# A nanobody against a four-helix bundle from Clostridiaceae

Our target was a four-helix bundle protein from Clostridiaceae, and our binder was a nanobody, a single antibody domain with three variable loops, CDR1 to CDR3.

The target sequence: MVIEKRVTDFDSLFPEDVNQYYDIANKFLNLSTEDHLTAFQISKKAWVLSDRWANIAANAGKLALKEKFNKTDLKDYCYRKYRQMQYIHEFTRMLWNKGEQESREKRIGM

The starting nanobody: QVQLVESGGGLVQAGGSLRLSCAASGSTISDSFMGWYRQAPGKQRELVAAILGDLGIKYADSVKGRFTLSRDNAKNTVYLQMNSLKPEDTAVYYCNVYSGGFYWGQGTQVTVSS

Co-folded model of the target and the binder:
């Protein structure tokens, strides 16, 4: 039971943003790729949260100095959260765009 | 700069199997978000499968149970094992990674004949 608290448990520094991160990630993992409306909703939330994580990452160096964490480890952690939200955003945006294209095709009777 | 090299595509009969590889350089993939997309002629590029860092693997509904995505961190490579192939799987398959933006490979053709 040895918890080395440097690189492996930064979640506690950002409790609200980490909670939103896991909420979005769990919804995405459970998303059916045919559920284009839910994909749209997830895409919007992931975009907003990716912007927040970009700002957190931009300030990670100052926080690491203030709290005496390894700067590289904290920056990498924050960038991982940002990149994950961006990927979820782009993937769900592709799902929603596919749904919009299919609906347009049905209305045209093509 | 991230560079992606896909391989393993080809012609196969329906019911057959192929294994695609995507070797990455310029970024370590163990914490990266990598995936496979495909594009058939006249259609939009669509997700096939993706590894979401440590969160898990997401599959398109149309390939669940037939395709398996895996990662070899030592070789900085992801693999897509495609079983029970169908003609509708015919497409150019693209590997991608997200690292400050999406980086795409040049694609590998998969053609499934009936």
């Amino acid at each position: 039971m040895v918890i080395e608290k440097r690189v492996t448990d930064f979640d506690s520094l950002f409790p609200e943003d980490v909670n939103q991160y896991y909420d979005i990630a769990n919804k995405f993992l459970n998303l059916s790729t045919e559920d284009h409306l839910t994909a749209f909703q997830i895409s919007k939330k992931a975009w907003v949260l990716s912007d927040r994580w970009a700002n957190i990452a931009a300030n990670a160096g100052k926080l690491a100095l203030k709290e005496k964490f390894n700067k590289t480890d904290l920056k990498d952690y924050c960038y991982r959260k940002y990149r994950q939200m961006q990927y979820i955003h782009e993937f769900t945006r592709m799902l929603w765009n596919k749904g919009e294209q299919e609906s347009r095709e049905k209305r045209i009777g093509m | 700069q991230v560079q992606l090299v896909e391989s393993g595509g080809g012609l196969v009969q329906a019911g057959g199997s192929l294994r695609l590889s995507c070797a990455a350089s310029g970024s370590t993939i163990s914490d990266s978000f990598m995936g496979w997309y495909r594009q058939a002629p006249g259609k939009q590029r669509e997700l096939v499968a993706a590894i979401l860092g440590d969160l898990g693997i997401k599959y398109a509904d149309s390939v669940k149970g037939r395709f398996t995505l895996s990662r070899d961190n030592a070789k900085n490579t992801v693999y897509l094992q495609m079983n029970s192939l169908k003609p509708e799987d015919t497409a150019v398959y693209y590997c991608n990674v997200y690292s400050g933006g999406f980086y795409w490979g040049q694609g590998t053709q998969v053609t499934v004949s009936s």

The site lay along the target's helices, around residues 21 to 29 and 83 to 101, and took in a loop at 31 to 34. Numbering runs sequentially along each chain rather than following an antibody scheme. Every structure and outcome here was computed, and none was confirmed by experiment. At each step, a script made one mutation in the best design so far, which we call the parent.

## Around the binder's three loops

We began with Tyr59 to Ile in CDR2. The starting nanobody had no reliable placement on the target, so the tyrosine had no contacts we could trust. Engineered into the parent, the mutation preserved predicted binding. The placement remained uncertain, and the parent stayed.

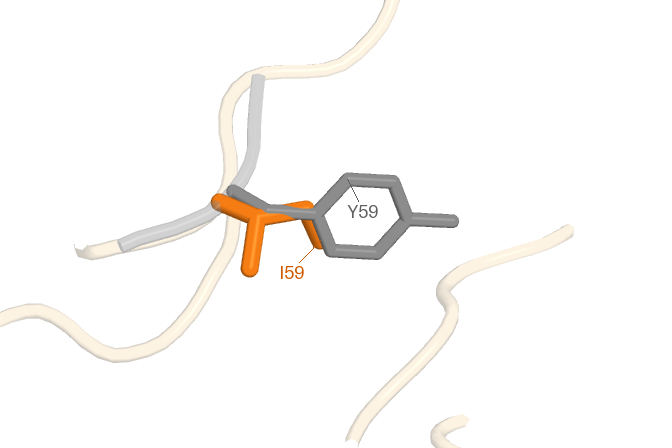
Tyr59 to Ile, with no target residue near enough to draw; close-ups show the old side chain in gray, the new in orange and target residues in blue. Each close-up shows one of several predicted models, with close polar atoms joined by dashes; the text goes by what most predictions agree on, which may be fewer bonds.

Next, the same unplaced Tyr59 went to Leu. Where this change was made, modelled affinity was preserved. Like isoleucine, leucine swapped the ring for an aliphatic group without settling the pose.

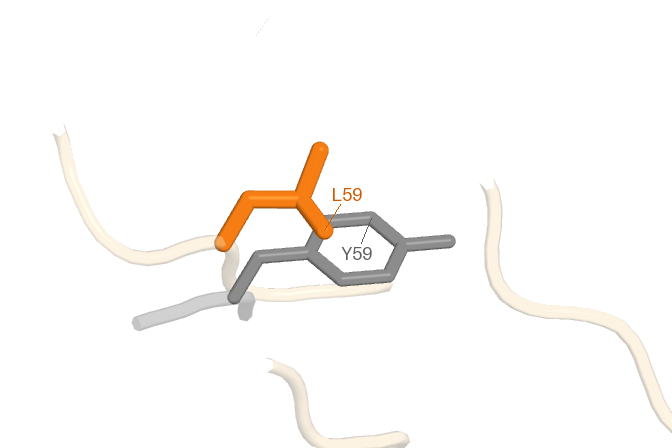
Tyr59 to Leu, with no target residue near enough to draw.

In CDR3, we came to Tyr98 to Trp, again with no known partner for the old residue. The consequence was that predicted binding held. A larger aromatic ring left the docking as doubtful as before.

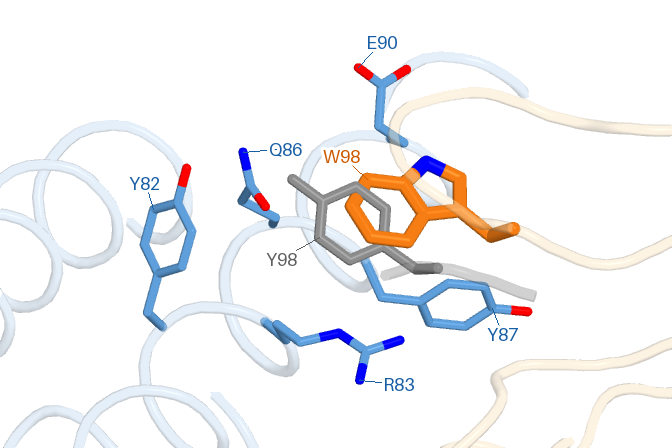
Tyr98 to Trp, shown with the target's Tyr82, Arg83, Gln86, Tyr87 and Glu90.

Further along CDR3 came Phe102 to Leu, the phenylalanine having no dependable contacts. From what the model said, this likely had no effect on binding. The leucine made no consistent contact with the target.

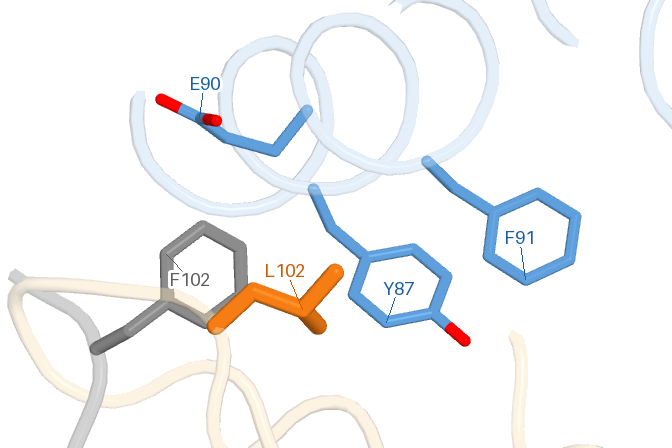
Phe102 to Leu, shown with the target's Tyr87, Glu90 and Phe91.

In CDR1, Asp31, whose partners were also unknown, went to Tyr. Taken alone, this variant might well bind as tightly as the parent, by prediction. Trading a charge for a ring brought no convincing pose.

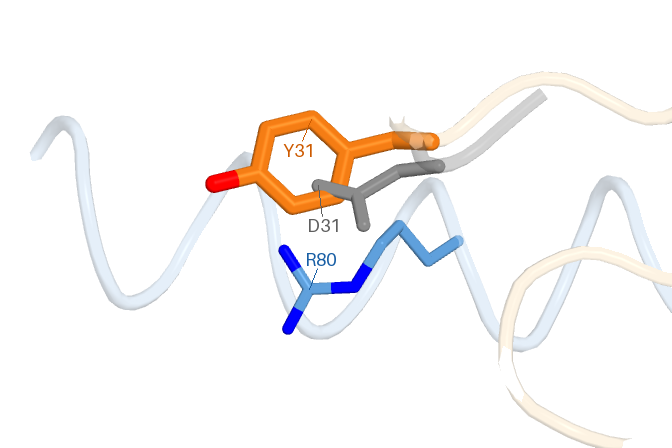
Asp31 to Tyr, shown with the target's Arg80.

Then Asp31 to Gly removed that side chain altogether: no change in computed binding. With the complex still undefined, this told us little about the aspartate's role.

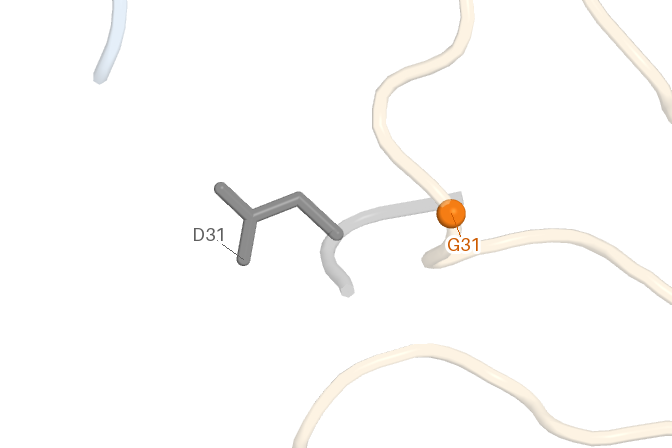
Asp31 to Gly, with the old binder laid onto the new pose and no target residue near enough to draw.

Back in CDR2, Leu55 to Gln put a polar amide in place of a hydrophobic residue with no established contacts. The mutation preserved predicted binding. The pose stayed unresolved, and the starting design remained our parent.

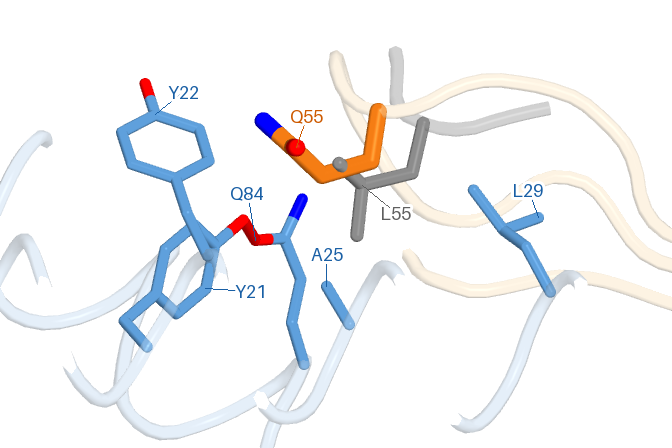
Leu55 to Gln, shown with the target's Tyr21, Tyr22, Ala25, Leu29 and Gln84.

Gly35 to Asp, at the end of CDR1, added a charge to another residue with no assigned partner. Here modelled affinity slipped, and the mutation was dropped. An aspartate may be hard to accommodate there, but neither version docked reliably, so contacts could not explain the loss.

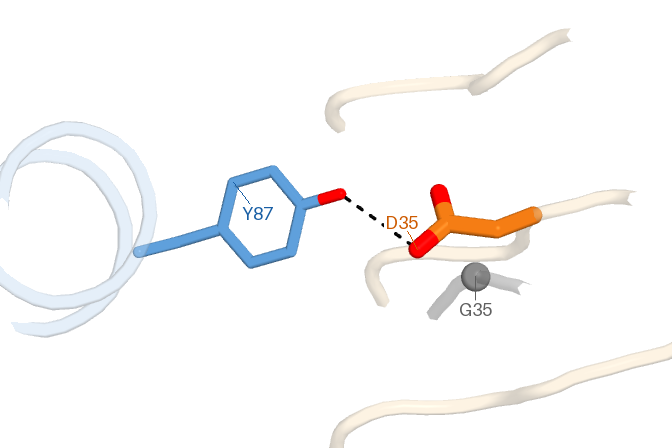
Gly35 to Asp, shown with the target's Tyr87.

Leu52 to Ser changed a CDR2 residue whose contacts were likewise undetermined. Predicted binding worsened, and we kept the leucine. Losing hydrophobic surface was a plausible cause, though the uncertain pose left that a guess.

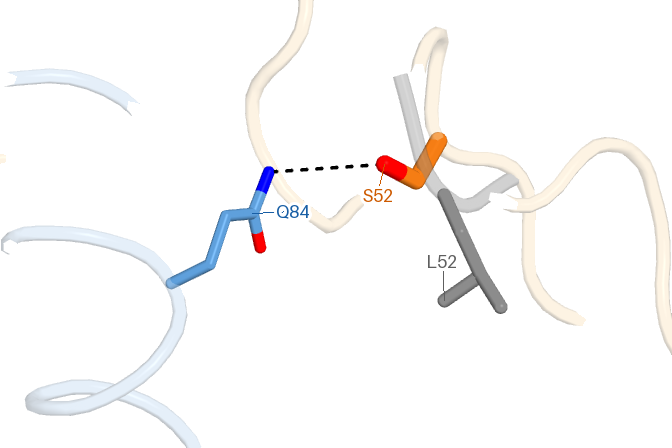
Leu52 to Ser, with the old binder laid onto the new pose and the target's Gln84 drawn.

We returned to CDR3 for Tyr98 to Pro, the tyrosine still without a known partner. From what the model said, this likely enhanced binding, and it became the new parent. We now had a pose to read, with Pro98 resting against the target's Tyr87. Proline restricts the backbone and stacks well on aromatic rings. Since tryptophan had not helped, loop shape probably mattered more than bulk.

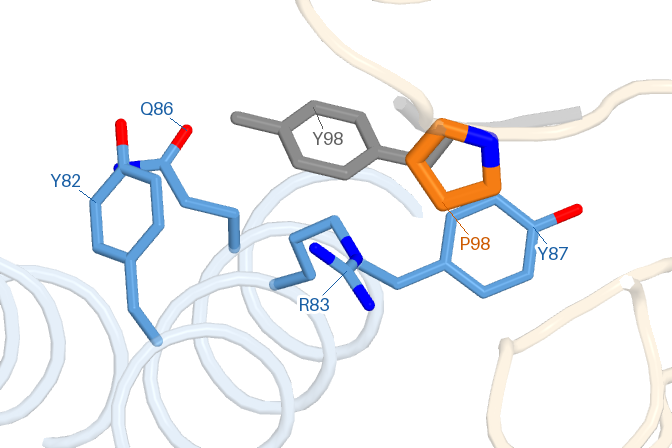
Tyr98 to Pro, shown with the target's Tyr82, Arg83, Gln86 and Tyr87.

## CDR1 and the helical face

The next step was Phe33 to Ser. In the parent, the ring lay against the target's Gln84, Tyr87 and Ile88. Taken alone, the variant was expected to bind about as tightly as the parent, and it was not kept. Serine touched only Tyr87, and the binder's Gln44 lost its hydrogen bond to the target's Gln101. The ring's wider contacts were apparently worth little overall.

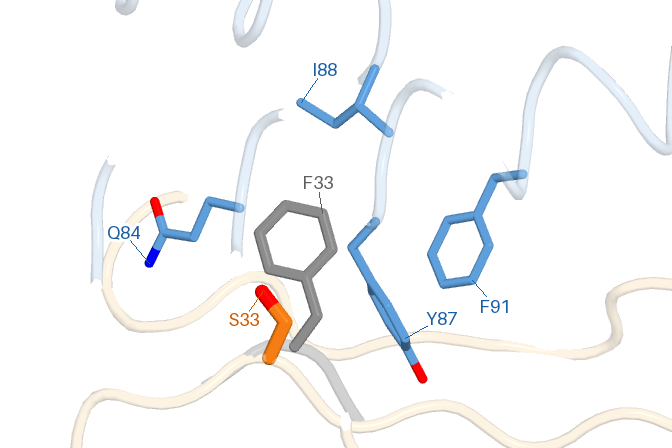
Phe33 to Ser, shown with the target's Gln84, Tyr87, Ile88 and Phe91.

Asp31 now sat against the target's Arg80, forming a salt bridge, while a backbone hydrogen bond linked it to the target's Gln84. Asp31 to Glu: no change in predicted binding, and no change of parent. The longer acid kept the contact and salt bridge with Arg80 but lost the bond to Gln84, which therefore seemed dispensable.

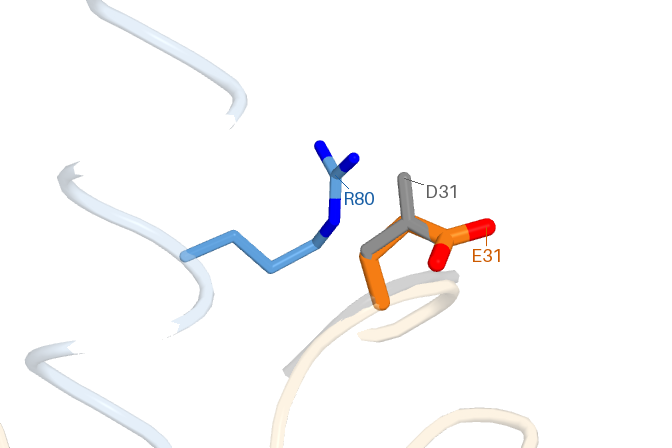
Asp31 to Glu, shown with the target's Arg80.

## CDR2 and the target's loop

Tyr59 to Gln replaced a residue that only grazed the target's Thr33. Engineered into the parent, it loosened predicted binding and was set aside. Glutamine grazed Thr33 too, and the bond from the binder's Gln44 to the target's Gln101 disappeared. That bond had also vanished with Phe33 to Ser at no net cost, so the contacts did not fully explain this result.

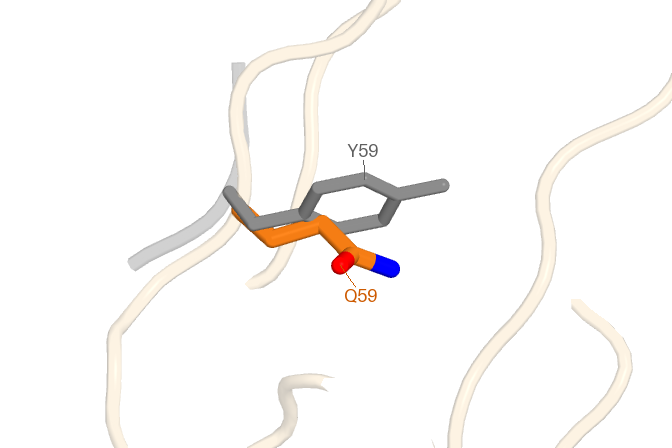
Tyr59 to Gln, with no target residue near enough to draw.

Next door was Lys58 to Phe. The lysine lay against the target's Phe28, Leu29 and Leu31 and hydrogen-bonded to their backbone. Where this mutation was made, modelled affinity climbed sharply, giving us a new parent. Phe58 gave up those bonds and nestled against the target's Phe28 and Thr33. A rigid aromatic ring probably suited this partly hydrophobic spot better than a flexible, charged chain that had to shed water to fit.

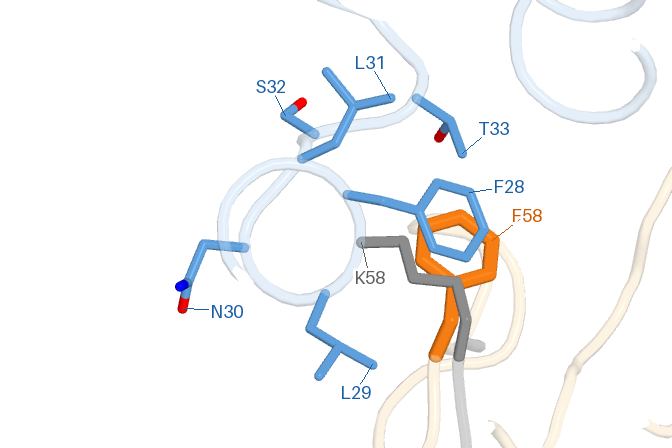
Lys58 to Phe, shown with the target's Phe28, Leu29, Asn30, Leu31, Ser32 and Thr33.

Phe58 to Val then replaced that ring, which touched Phe28 and Thr33, with a short, branched group. Predicted binding worsened greatly, so Phe58 stayed. Valine met the target's Phe28 and Leu29 but not Thr33, and a regained salt bridge between the binder's Asp31 and the target's Arg80 did not compensate. Hydrophobicity alone seemed insufficient; the ring's reach and flat shape likely counted.

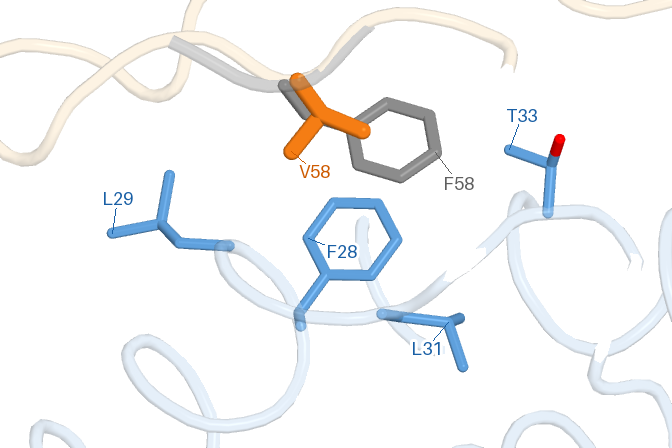
Phe58 to Val, shown with the target's Phe28, Leu29, Leu31 and Thr33.

Gly56 to Ile added bulk where CDR2 just brushed the target's Leu29. From what the model said, this likely diminished binding by a large margin, and it was discarded. The variant no longer had a trustworthy pose. Isoleucine may have crowded the target, or the loop may have needed a backbone turn that glycine makes easily.

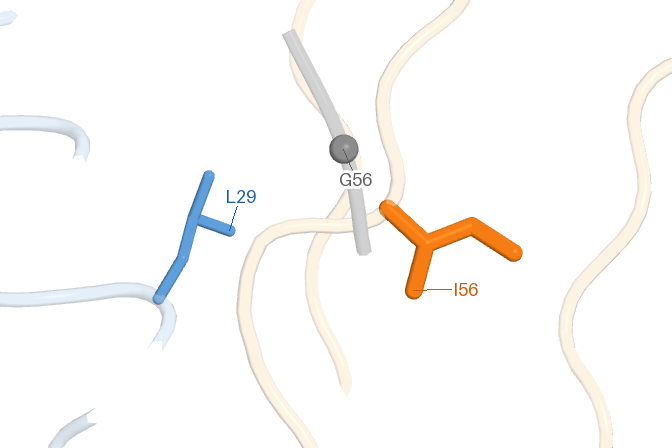
Gly56 to Ile, with the variant laid onto the earlier design's pose and the target's Leu29 drawn.

## The loops along the helices

Phe33 to Ser came up again, now in a parent carrying both Pro98 and Phe58. The ring still lay against the target's Gln84, Tyr87 and Ile88. This variant, by prediction, might well bind more tightly than the parent, and it took over that role. Ser33 kept the Tyr87 contact and hydrogen-bonded to Gln84, while the binder's Glu46 came to rest against the target's Lys98. Perhaps, with Phe58 in place, a smaller residue let the nanobody seat differently. The same mutation had been neutral earlier, so its value depended on its background.

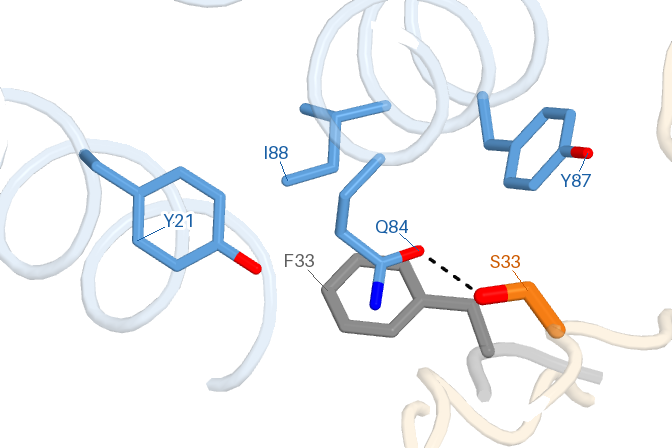
Phe33 to Ser, shown with the target's Tyr21, Gln84, Tyr87 and Ile88.

In CDR2, Ile57 made only glancing contact with the target's Leu29. Ile57 to Val: no change in computed binding, so the parent stood. Valine made the same light contact, suggesting that the extra carbon contributed little.

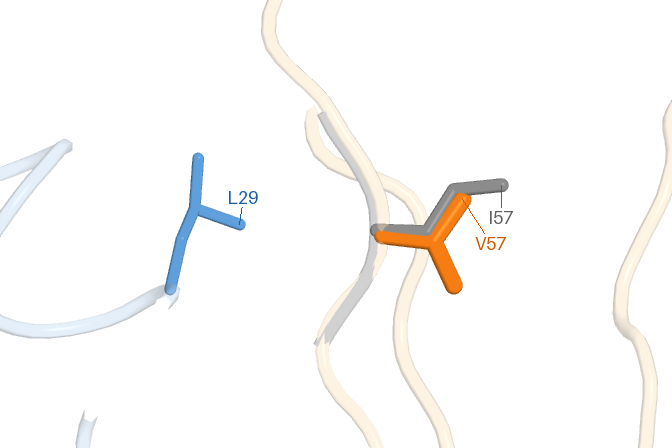
Ile57 to Val, shown with the target's Leu29.

In CDR3, Pro98 to Thr replaced the ring that rested on the target's Tyr87. The mutation loosened predicted binding and was not kept. Threonine still touched Tyr87, and the binder even gained contacts: Asn96 hydrogen-bonded to Tyr87, Asp31 met Arg80, and Phe58 met Leu29. However, the binder's Asp61 lost a hydrogen bond to the target's Thr33. Without proline's constraint, the nanobody may have shifted into a poorer fit.

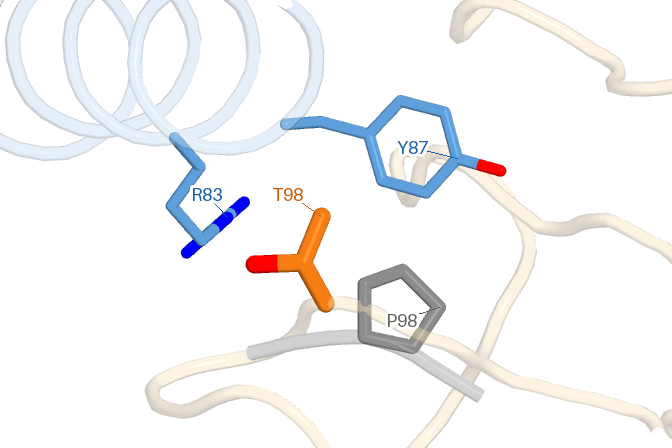
Pro98 to Thr, shown with the target's Arg83 and Tyr87.

## The interface as a whole

The best design carried Tyr98 to Pro, Lys58 to Phe and Phe33 to Ser. Its predicted binding was far better than the starting nanobody's, and its interface was modelled with confidence.

Its sequence: QVQLVESGGGLVQAGGSLRLSCAASGSTISDSSMGWYRQAPGKQRELVAAILGDLGIFYADSVKGRFTLSRDNAKNTVYLQMNSLKPEDTAVYYCNVPSGGFYWGQGTQVTVSS

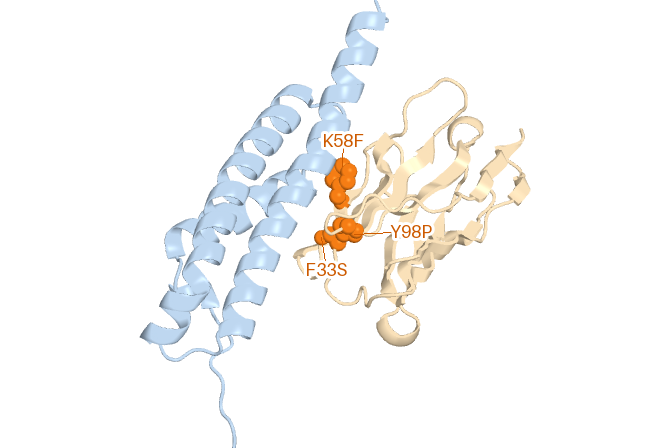
The whole final complex, with the target in pale blue, the binder in pale orange and side chains that differ from the start as orange spheres.

So what did this target want? The predictions favored a hydrophobic center. The binder's Leu52 lay against the target's Phe28, Leu29, Gln84, Ile88 and Phe91, while the binder's Tyr37, Leu47 and Ala50 also covered Phe91. To one side, the binder's Leu55 met the target's Tyr21 and Tyr22.

Polar contacts bordered this center. The binder's Asp61 hydrogen-bonded to the target's Ser32 and Thr33, its Ser99 to Tyr87 and its Gln44 to Gln101, and its Glu46 formed a salt bridge with the target's Lys98. These polar residues, like the three around Phe91, were never mutated, so their importance was inferred from the structure alone.

Among the binder positions tested, the predictions most clearly favored an aromatic ring at 58, which finally touched the target's Phe28, Leu31 and Thr33. They also favored proline at 98 against Tyr87 and, once Phe58 was present, a small hydrogen-bonding serine at 33 beside Gln84. Positions 31 and 57 tolerated the changes tried. The predictions argued against bulk at Gly56, valine or lysine at 58, threonine at 98 and glutamine at 59 and, less securely, against aspartate at 35 and serine at 52. Throughout, well-fitted side chains appeared to matter more than simply adding contacts.